Side-chain replacements in a minibinder against a Thermus DUF4166 protein

A tyrosine on a β-strand marked the site on the target, a DUF4166 domain-containing protein from Thermus, offering a partner both its ring and its backbone. Around it lay loops bearing more tyrosines and a histidine, along with several arginines. The binder was a helical protein of 69 residues.

Target sequence: MAAIHPFLVDRVWTEGQVRRWNLPRPVEAVEVRGYLGSTYYRKPELVRFYVHESLRHLPLAALRHLAGMAELRLRLGAPPDPEVWRVSLKQVHPVDEPDGVWLTPRGPVAVEYDAGGYSRNRVRAKGEAFALRFVAQVWGVPIPQRVRTLEGLLPPSAQVVLAPWN

Starting binder: MEEKIYKRYKNYSKEDLQDSLDEAKGELAEASINYKLAVKEGEKLRAPSTFKVIQYAQAKIKVIKRLLQ

The two are predicted to dock like this:
């Protein structure tokens, strides 16, 4: 089987991610720069993104989110295979639709990245909905405080992973 | 714009409203810096879209502050 270039699965990486994970050179990519905090609660810093050319005009916050999903994939060890790791580009999801789905031998796992834009009630609602529809759920967050917050809101079976995207 | 924002936040708890206010202030700060960068670099598409983010964040802050009174 020919392997697909991992960048074509993730579509957004930061310069920091490429360096930290020793990722291969992005393909079909443009560079985008912007000032972003790890969340809206943190001081913005200059971030360099490699972005698939088809996504070059996405808002910077969307690029942060996709980089967060990529960080989560890398930390979970999920393969860069679009039939196994699927990331939605929708900006607004119904409560029962995750940011992505990780197909494992035991079934589909809901994958969510929360950079700080979810109300507590929405986190609870998503956690309950995912528990009904997926065999497991994994939530990535960029800072340790958000790990503790989500662990207090989500079902005990949910895994919360510290996944700093920059 | 403000009417849609009001409908979004009118039923939030005070705790969620405060979190949303802090988020909107952060969004405004980020967009303000990025607007200056986009203008300096002559980015024809990103500068106008970033300005809309500024306008939206300002409106959110206004509405959320009123709801917290």
């Amino acid at each position: 089987m020919a392997a697909i270039h991992p960048f074509l699965v993730d579509r957004v990486w930061t310069e920091g991610q490429v360096r930290r994970w020793n990722l291969p050179r992005p393909v079909e990519a443009v560079e985008v720069r912007g000032y972003l905090g790890s969340t809206y609660y943190r001081k913005p810093e200059l971030v360099r993104f490699y972005v698939h050319e088809s996504l070059r005009h996405l808002p910077l916050a969307a690029l942060r989110h996709l980089a967060g999903m990529a960080e989560l994939r890398l930390r979970l060890g999920a393969p860069p295979d679009p039939e196994v790791w699927r990331v939605s580009l929708k900006q607004v999801h119904p409560v029962d639709e995750p940011d992505g789905v990780w197909l494992t031998p035991r079934g589909p796992v809901a994958v969510e990245y929360d950079a700080g834009g979810y109300s507590r009630n929405r986190v609870r609602a998503k956690g309950e909905a995912f528990a009904l529809r997926f065999v497991a759920q994994v939530w990535g967050v960029p800072i340790p405080q958000r790990v503790r917050t989500l662990e207090g809101l989500l079902p005990p079976s949910a895994q919360v992973v510290l996944a700093p995207w920059n | 714009m403000e009417e849609k924002i009001y409908k979004r936040y009118k039923n939030y708890s005070k705790e969620d409203l405060q979190d949303s206010l802090d988020e909107a202030k952060g969004e405004l700060a980020e967009a303000s810096i990025n607007y200056k960068l986009a203008v300096k670099e002559g980015e024809k598409l990103r500068a106008p879209s970033t300005f809309k983010v500024i306008q939206y964040a300002q409106a959110k802050i206004k509405v959320i502050k009123r709801l917290l009174q």

All structures and effects on binding came from computation, not from measurement. Each mutant was made from the best design up to that point, called the parent sequence, and compared with it.

The first mutant combined D16Y and N34Y, both in the binder's second helix. D16 had touched target S119 and held R120 through a salt bridge and a hydrogen bond to its backbone. N34 had rested against target G34, Y35 and L60 and hydrogen-bonded to the Y35 backbone. Introduced into the binder, the pair gave a predicted affinity that was severely compromised. The mutant could not be placed reliably on the target. Two small polar groups had given way to bulky rings, but their effects could not be separated here.

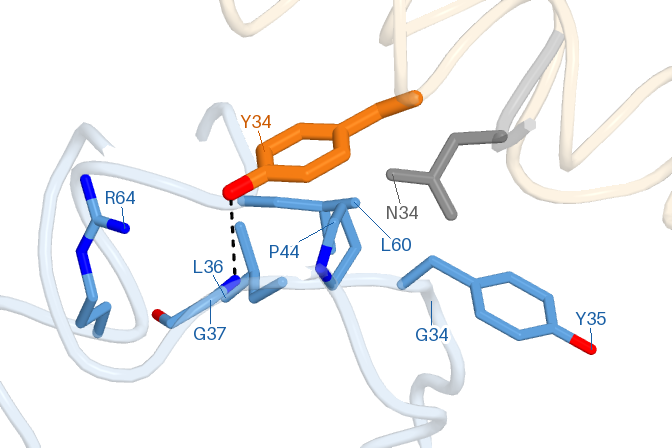
Binder replacement N34Y near target G34, Y35 and L60, with the old side chain in gray, the new one in orange and target residues in blue. Only one of the repeated predictions is pictured each time, with dashes for its possible hydrogen bonds; the discussion ignores those that don't recur across predictions.

D22R and E30I came next, in the same helix. D22 had lain against target Y41, while E30 had touched target L36, Y40 and P44, hydrogen-bonded to the G37 backbone and paired with R64. The computed verdict was an impaired binder, with no dependable bound structure. Isoleucine could make neither of the glutamate's polar contacts, and the new arginine faced a site already rich in positive charge, so either might have been responsible.

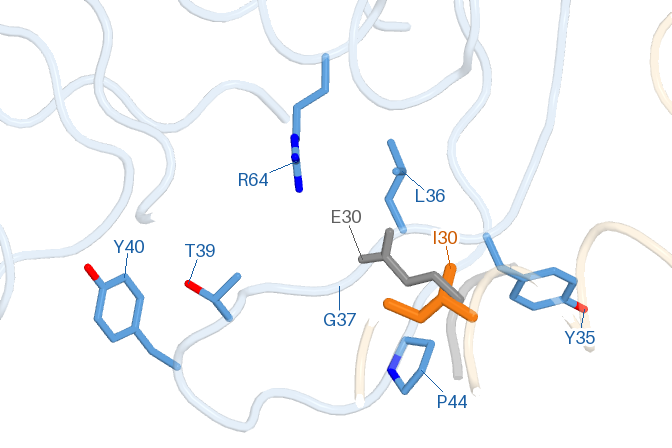
Binder replacement E30I among target L36, G37, Y40, P44 and R64.

I33M altered a second-helix residue that sat against target Y35 and P44. Predicted affinity for the target was maintained. Methionine touched the same two residues, suggesting that either hydrophobic shape could cover this patch. With no clear gain, the parent sequence kept its isoleucine.

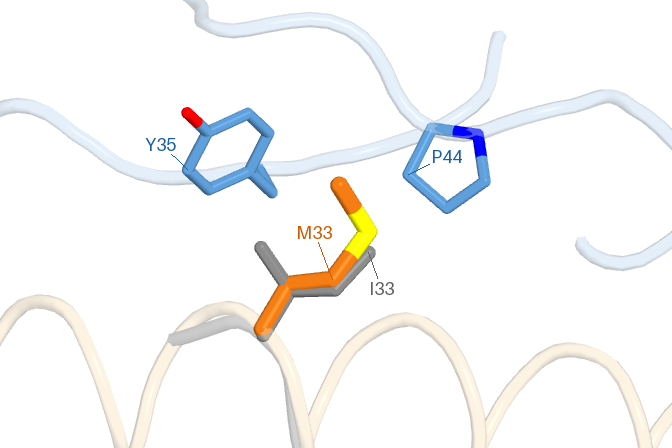
Binder replacement I33M beside target Y35 and P44.

D19V and E41W changed two acids far apart along the second helix. D19 had formed a salt bridge with target R120 and a backbone hydrogen bond to target Y41, and binder E41 had paired with target R33. Put simply, the mutant was predicted to stick less tightly. No trustworthy arrangement of the complex emerged. Each replacement deprived a target arginine of a partner, a plausible cause of the loss, although neither was tested alone.

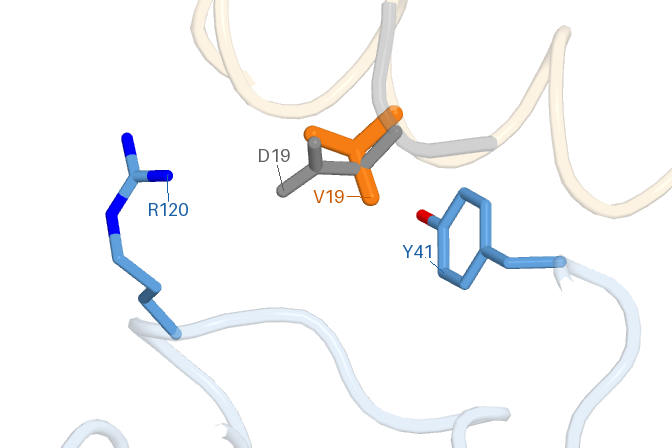
Binder replacement D19V with target Y41 and R120.

G26P replaced a glycine in the middle of the second helix that only grazed target Y40. Once introduced, it compromised the modelled affinity. Proline made no lasting contact with the target. It lacks the amide hydrogen needed within a helix and may have distorted this one, or there may have been little room for a side chain.

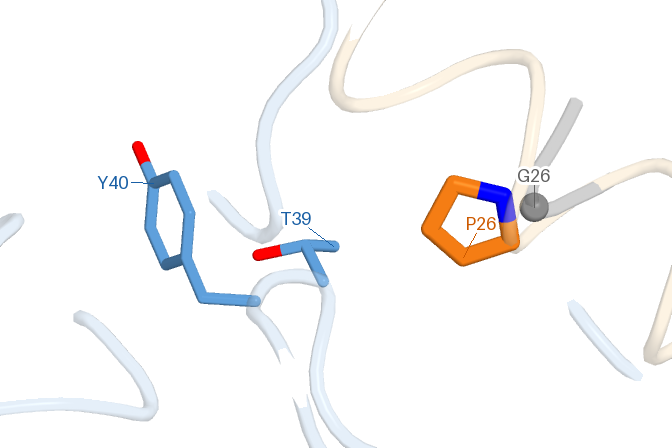
Binder replacement G26P near target T39 and Y40.

E23F put an aromatic ring where a second-helix glutamate had leaned on target Y40. The prediction was an equivalent binder, and the replacement was not kept. Phenylalanine touched target Y40 and G117, and binder R46 reached target L60, but binder D16 lost its salt bridge to target R120. The gains and the loss may have offset one another.

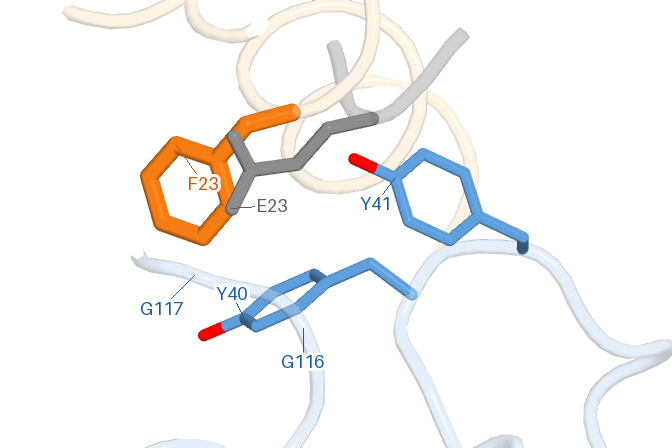
Binder replacement E23F beside target Y40, Y41, G116 and G117.

D16Y was then made alone, removing the aspartate that engaged target S119 and R120. Computed affinity worsened sharply, and the binder found no reliable placement. This replacement was thus sufficient for a large loss. Since the salt bridge had disappeared in E23F without net cost, the bulk of the ring or the missing hydrogen bond seemed a likelier cause than charge alone.

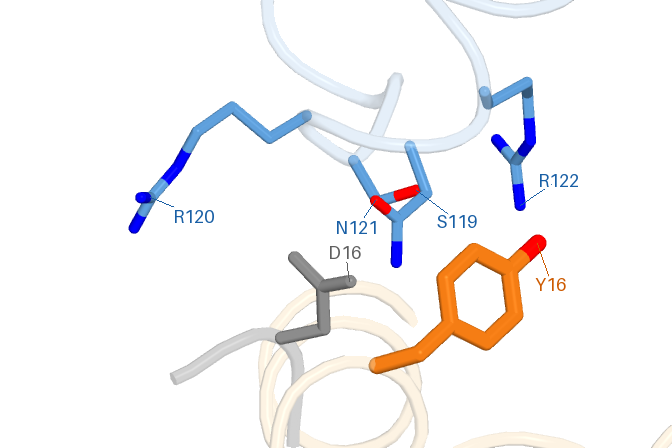
Binder replacement D16Y near target S119, R120, N121 and R122.

G26Y and E27W placed neighboring rings in the second helix, where G26 had brushed target Y40 and E27 had rested against it. In plain terms, this binder was expected to hold the target less tightly. It shifted position, with W27 against target A61, R64 and G117 and Y26 finding no consistent partner. Binder Y12 gained a hydrogen bond to target N121, but contacts with target R120 and Y41 were lost, and binder R8 came close to the like-charged target R122. The new packing apparently did not repay the displacement.

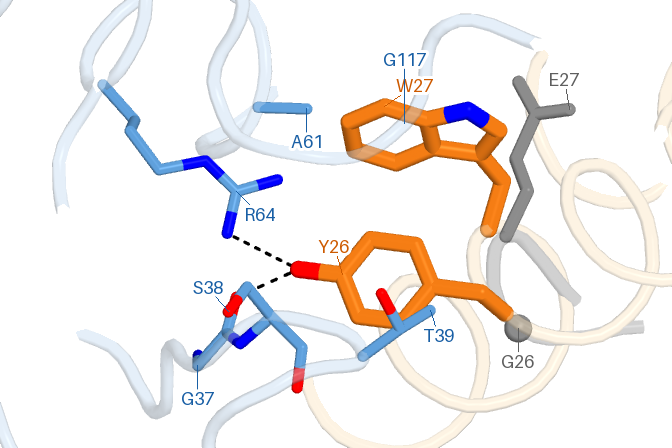
Binder replacements G26Y and E27W near target A61, R64 and G117, with the old binder laid onto the new pose.

N34M exchanged the asparagine bonded to the backbone of target Y35, and touching G34 and L60, for a flexible nonpolar residue. Introduced alone, it gave a predicted affinity that was greatly compromised. No bound structure could be assigned with confidence. Methionine could not reproduce the amide's hydrogen bonding, which suggested that this bond helped to locate the helix on the target strand.

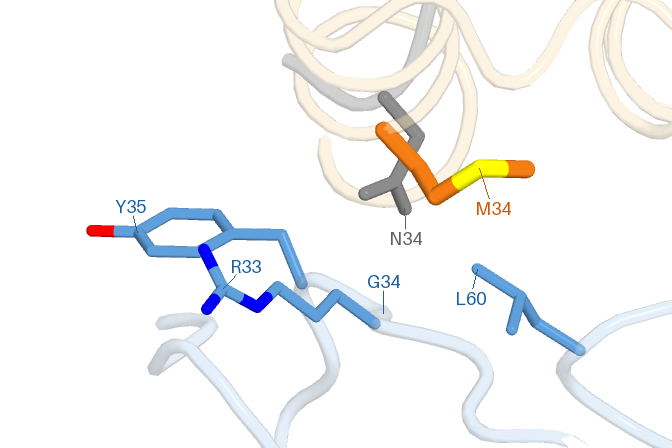
Binder replacement N34M with target R33, G34, Y35 and L60.

K7E and R8E reversed two charges in the first helix, where neither residue had kept any regular contact with the target. The computed verdict was a much improved binder, and it became the parent sequence. E8 formed a salt bridge with target R122, while E7 remained free. Binder Y12 gained a hydrogen bond to target S119, and binder L45 and R46 reached target R56 and V32, respectively, though some packing on target P44 and G34 was lost. The new ion pair and a better overall charge match to the arginine-rich site were both plausible causes, and the share of each replacement remained unknown.

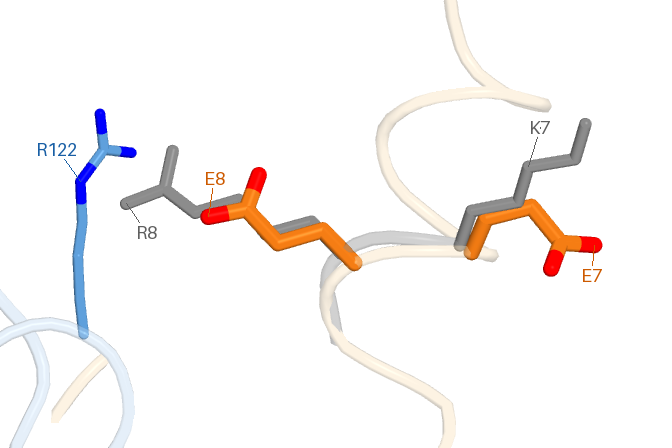
Binder replacements K7E and R8E with target R122, the old binder laid onto the new pose.

P48A removed a proline from the third helix that had no persistent target contact. Predicted affinity improved, and the replacement joined K7E and R8E in the parent sequence. Alanine did not engage the target either, but binder L37 now touched target R33 and binder R46 touched target H57, while binder L45 left target R56. The benefit was probably indirect, with alanine allowing a more regular helix that presented its neighbors better.

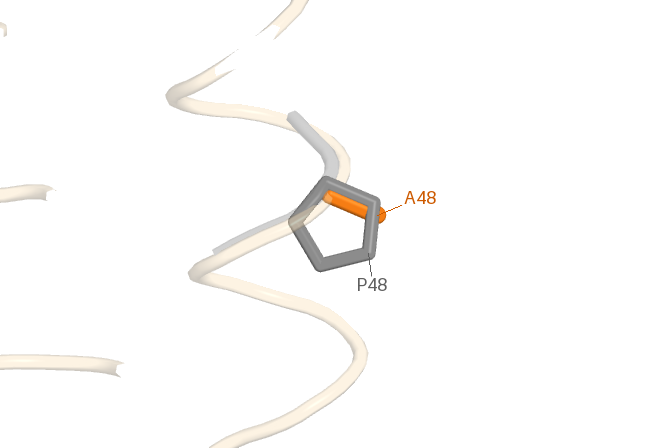
Binder replacement P48A, with no target residue close enough to be drawn.

D16Y was next paired with S49I. In this parent sequence D16 only skimmed target R120 and N121, while S49, in the third helix, hydrogen-bonded to the backbone of target H57. Put simply, the mutant was predicted to stick far less tightly. Y16 lay on target S119, and binder Y12 lost its hold on that serine. I49 touched target H57 and P59 without the hydrogen bond, although binder R46 gained one to the backbone of target L58. The earlier result with D16Y made it a likely cause, leaving the effect of S49I uncertain.

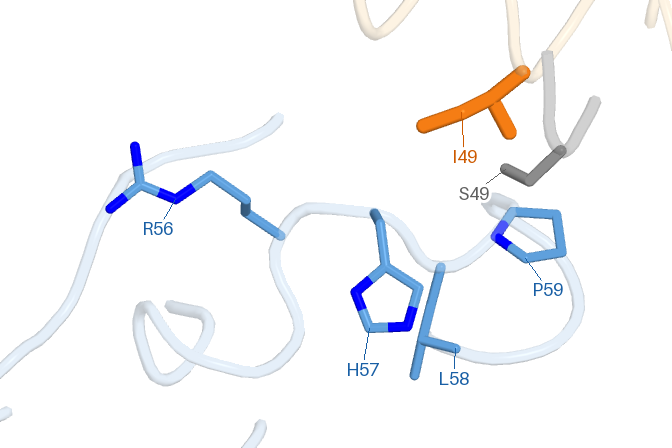
Binder replacement S49I beside target R56, H57, L58 and P59.

L37Q put a polar amide in place of a second-helix leucine that rested on target R33 and Y35. Its introduction compromised the computed affinity. Glutamine made no stable contact, and the salt bridge between binder E41 and target R33 also vanished. Leucine had probably covered the tyrosine ring and the nonpolar stem of the arginine, steadying the latter for its ion pair.

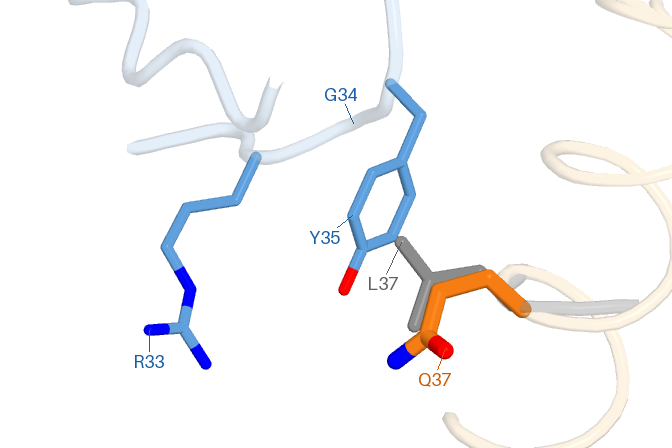
Binder replacement L37Q near target R33, G34 and Y35.

D16N removed the charge, but kept the size, of the aspartate lying at the fringe of target R120 and N121. The modelled verdict was an equivalent binder, and the parent sequence stood. Asparagine hydrogen-bonded to target N121, while some packing on target Y35 and R33 was lost. In this background, a small polar side chain seemed to matter more at position 16 than a negative charge.

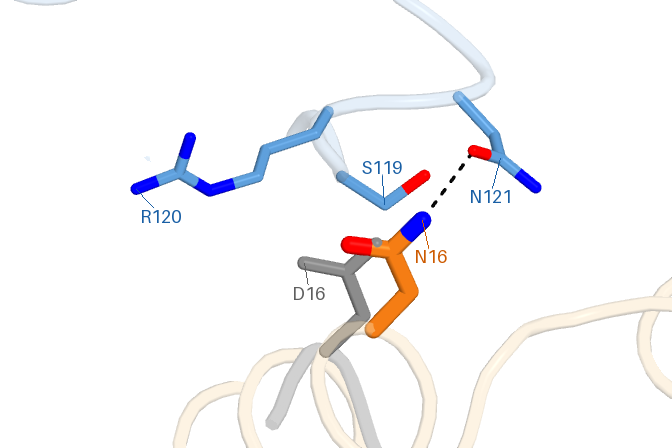
Binder replacement D16N with target S119, R120 and N121.

E23H changed a glutamate that now touched target Y41 and G117 and hydrogen-bonded to the G117 backbone. Expected affinity was maintained, and the replacement was not carried forward. Histidine made only glancing contact with target Y40, Y41 and G116. The contacts did not explain why this cost so little, but the tolerance agreed with E23F.

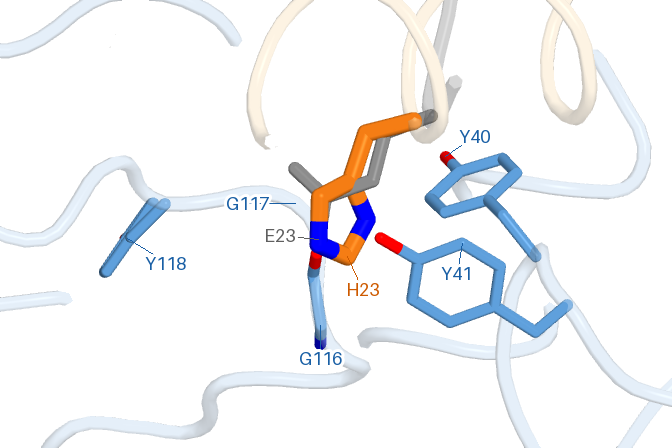
Binder replacement E23H among target Y40, Y41, G116 and G117.

E27W and L37W brought two tryptophans into the second helix, where E27 had met target Y40 and L37 had met target R33 and Y35. In short, the binder was predicted to grip much more weakly. W27 still lay against target Y40, but W37 scarcely reached target R33 and G34. Binder Y12 moved from target S119 to N121, and binder E23 lost its packing on target Y41. The large rings may have disturbed the seating of the whole helix.

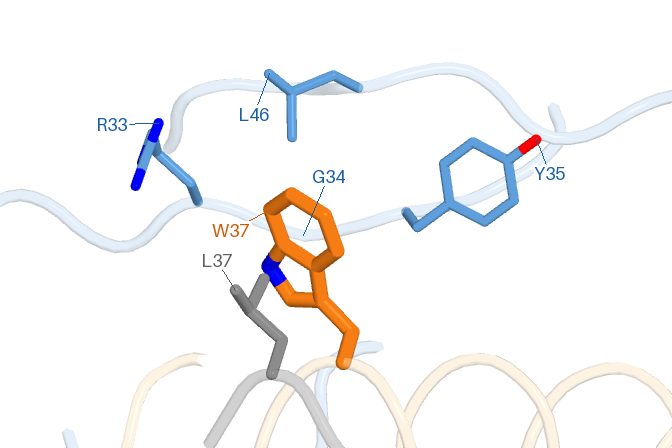
Binder replacement L37W near target R33, G34, Y35 and L46.

E27N shortened and neutralized the same glutamate beside target Y40. Introduced into the parent sequence, it lowered the predicted affinity. Asparagine still touched Y40, yet binder Y12 again left target S119 for N121, and binder E23 again parted from target Y41. A new salt bridge from binder D16 to target R124 did not make up the difference. Every mutant lacking E27 had fared worse, hinting that its length or charge helped to align the helix.

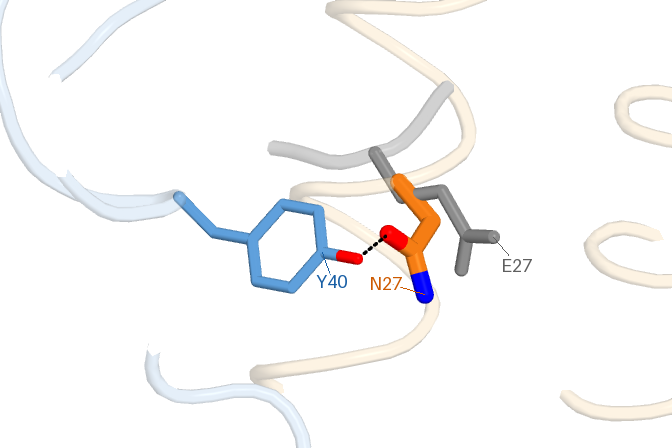
Binder replacement E27N beside target Y40.

N34L and R46Y altered the second and third helices together. N34 had bonded to the backbone of target Y35 and touched L60, while R46 had lain against target V32, H57 and L60 and bonded to the R56 backbone. The computed verdict was a severely impaired binder, for which no convincing complex was found. Both side chains that bonded to the target backbone at these positions had gone. The result agreed with N34M but did not reveal the separate cost of R46Y.

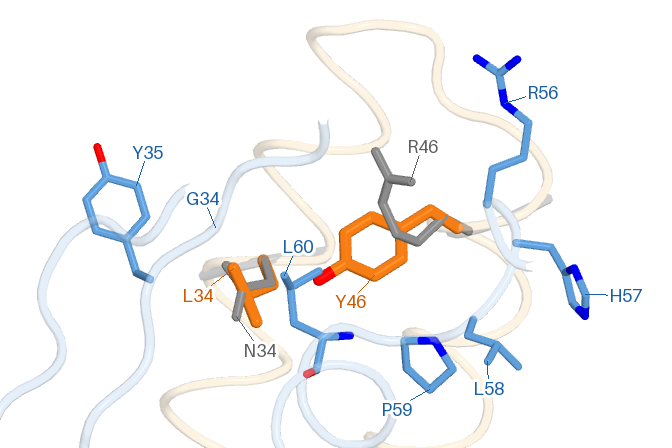
Binder replacements N34L and R46Y near target Y35, R56, H57 and L60, with the mutant laid onto the earlier design's pose.

L45T and R46L changed adjacent third-helix residues. L45 had rested on target H57, and R46 had spanned target V32, R56, H57 and L60. Predicted affinity worsened greatly. Neither new residue stayed in contact with the target, and binder L37 lost target R33, although binder D22 regained target Y41. The shorter side chains probably could not reach across to the target loop, but the loss could not be assigned to either one.

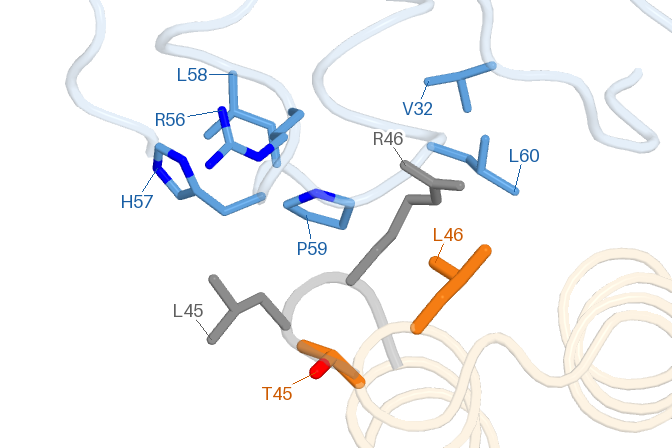
Binder replacements L45T and R46L with target V32, R56, H57 and L60.

The best design overall carried K7E, R8E and P48A. It was predicted to bind far better than the starting binder, and its interface was modelled with confidence.

Final binder: MEEKIYEEYKNYSKEDLQDSLDEAKGELAEASINYKLAVKEGEKLRAASTFKVIQYAQAKIKVIKRLLQ

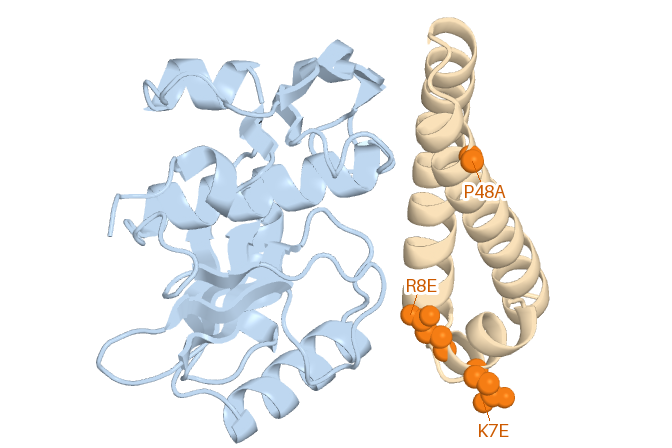
The whole final complex, with the target in pale blue, the binder in pale orange and the side chains that differ from the start as orange spheres.

Taken together, the predictions favored a binder that met the target's arginines with acidic side chains. Binder E30, E41 and E43 paired with target R64, R33 and R56 in the final model, and the largest gain came from placing glutamates together at binder positions 7 and 8, near target R122. At the center, the predictions favored asparagine at binder position 34 to bond with the backbone of target Y35, flanked by medium-sized hydrophobic residues: isoleucine or methionine at 33 and leucine at 37. Binder E27 against target Y40 and binder Y12 on target S119 extended this surface.

In the third helix, the favored arrangement had alanine rather than proline at 48, with binder L45 on target H57, binder V53 on target P59, and binder R46 and S49 bonded to the backbone of target R56 and H57. Binder position 23 tolerated varied side chains, and position 16 accepted aspartate or asparagine. The predictions disfavored tyrosine at 16, proline at 26, a nonpolar residue at 34, asparagine at 27 and glutamine at 37. On the evidence of paired replacements, they also disfavored large rings at 26, 27 and 37 and shorter side chains at 45 and 46.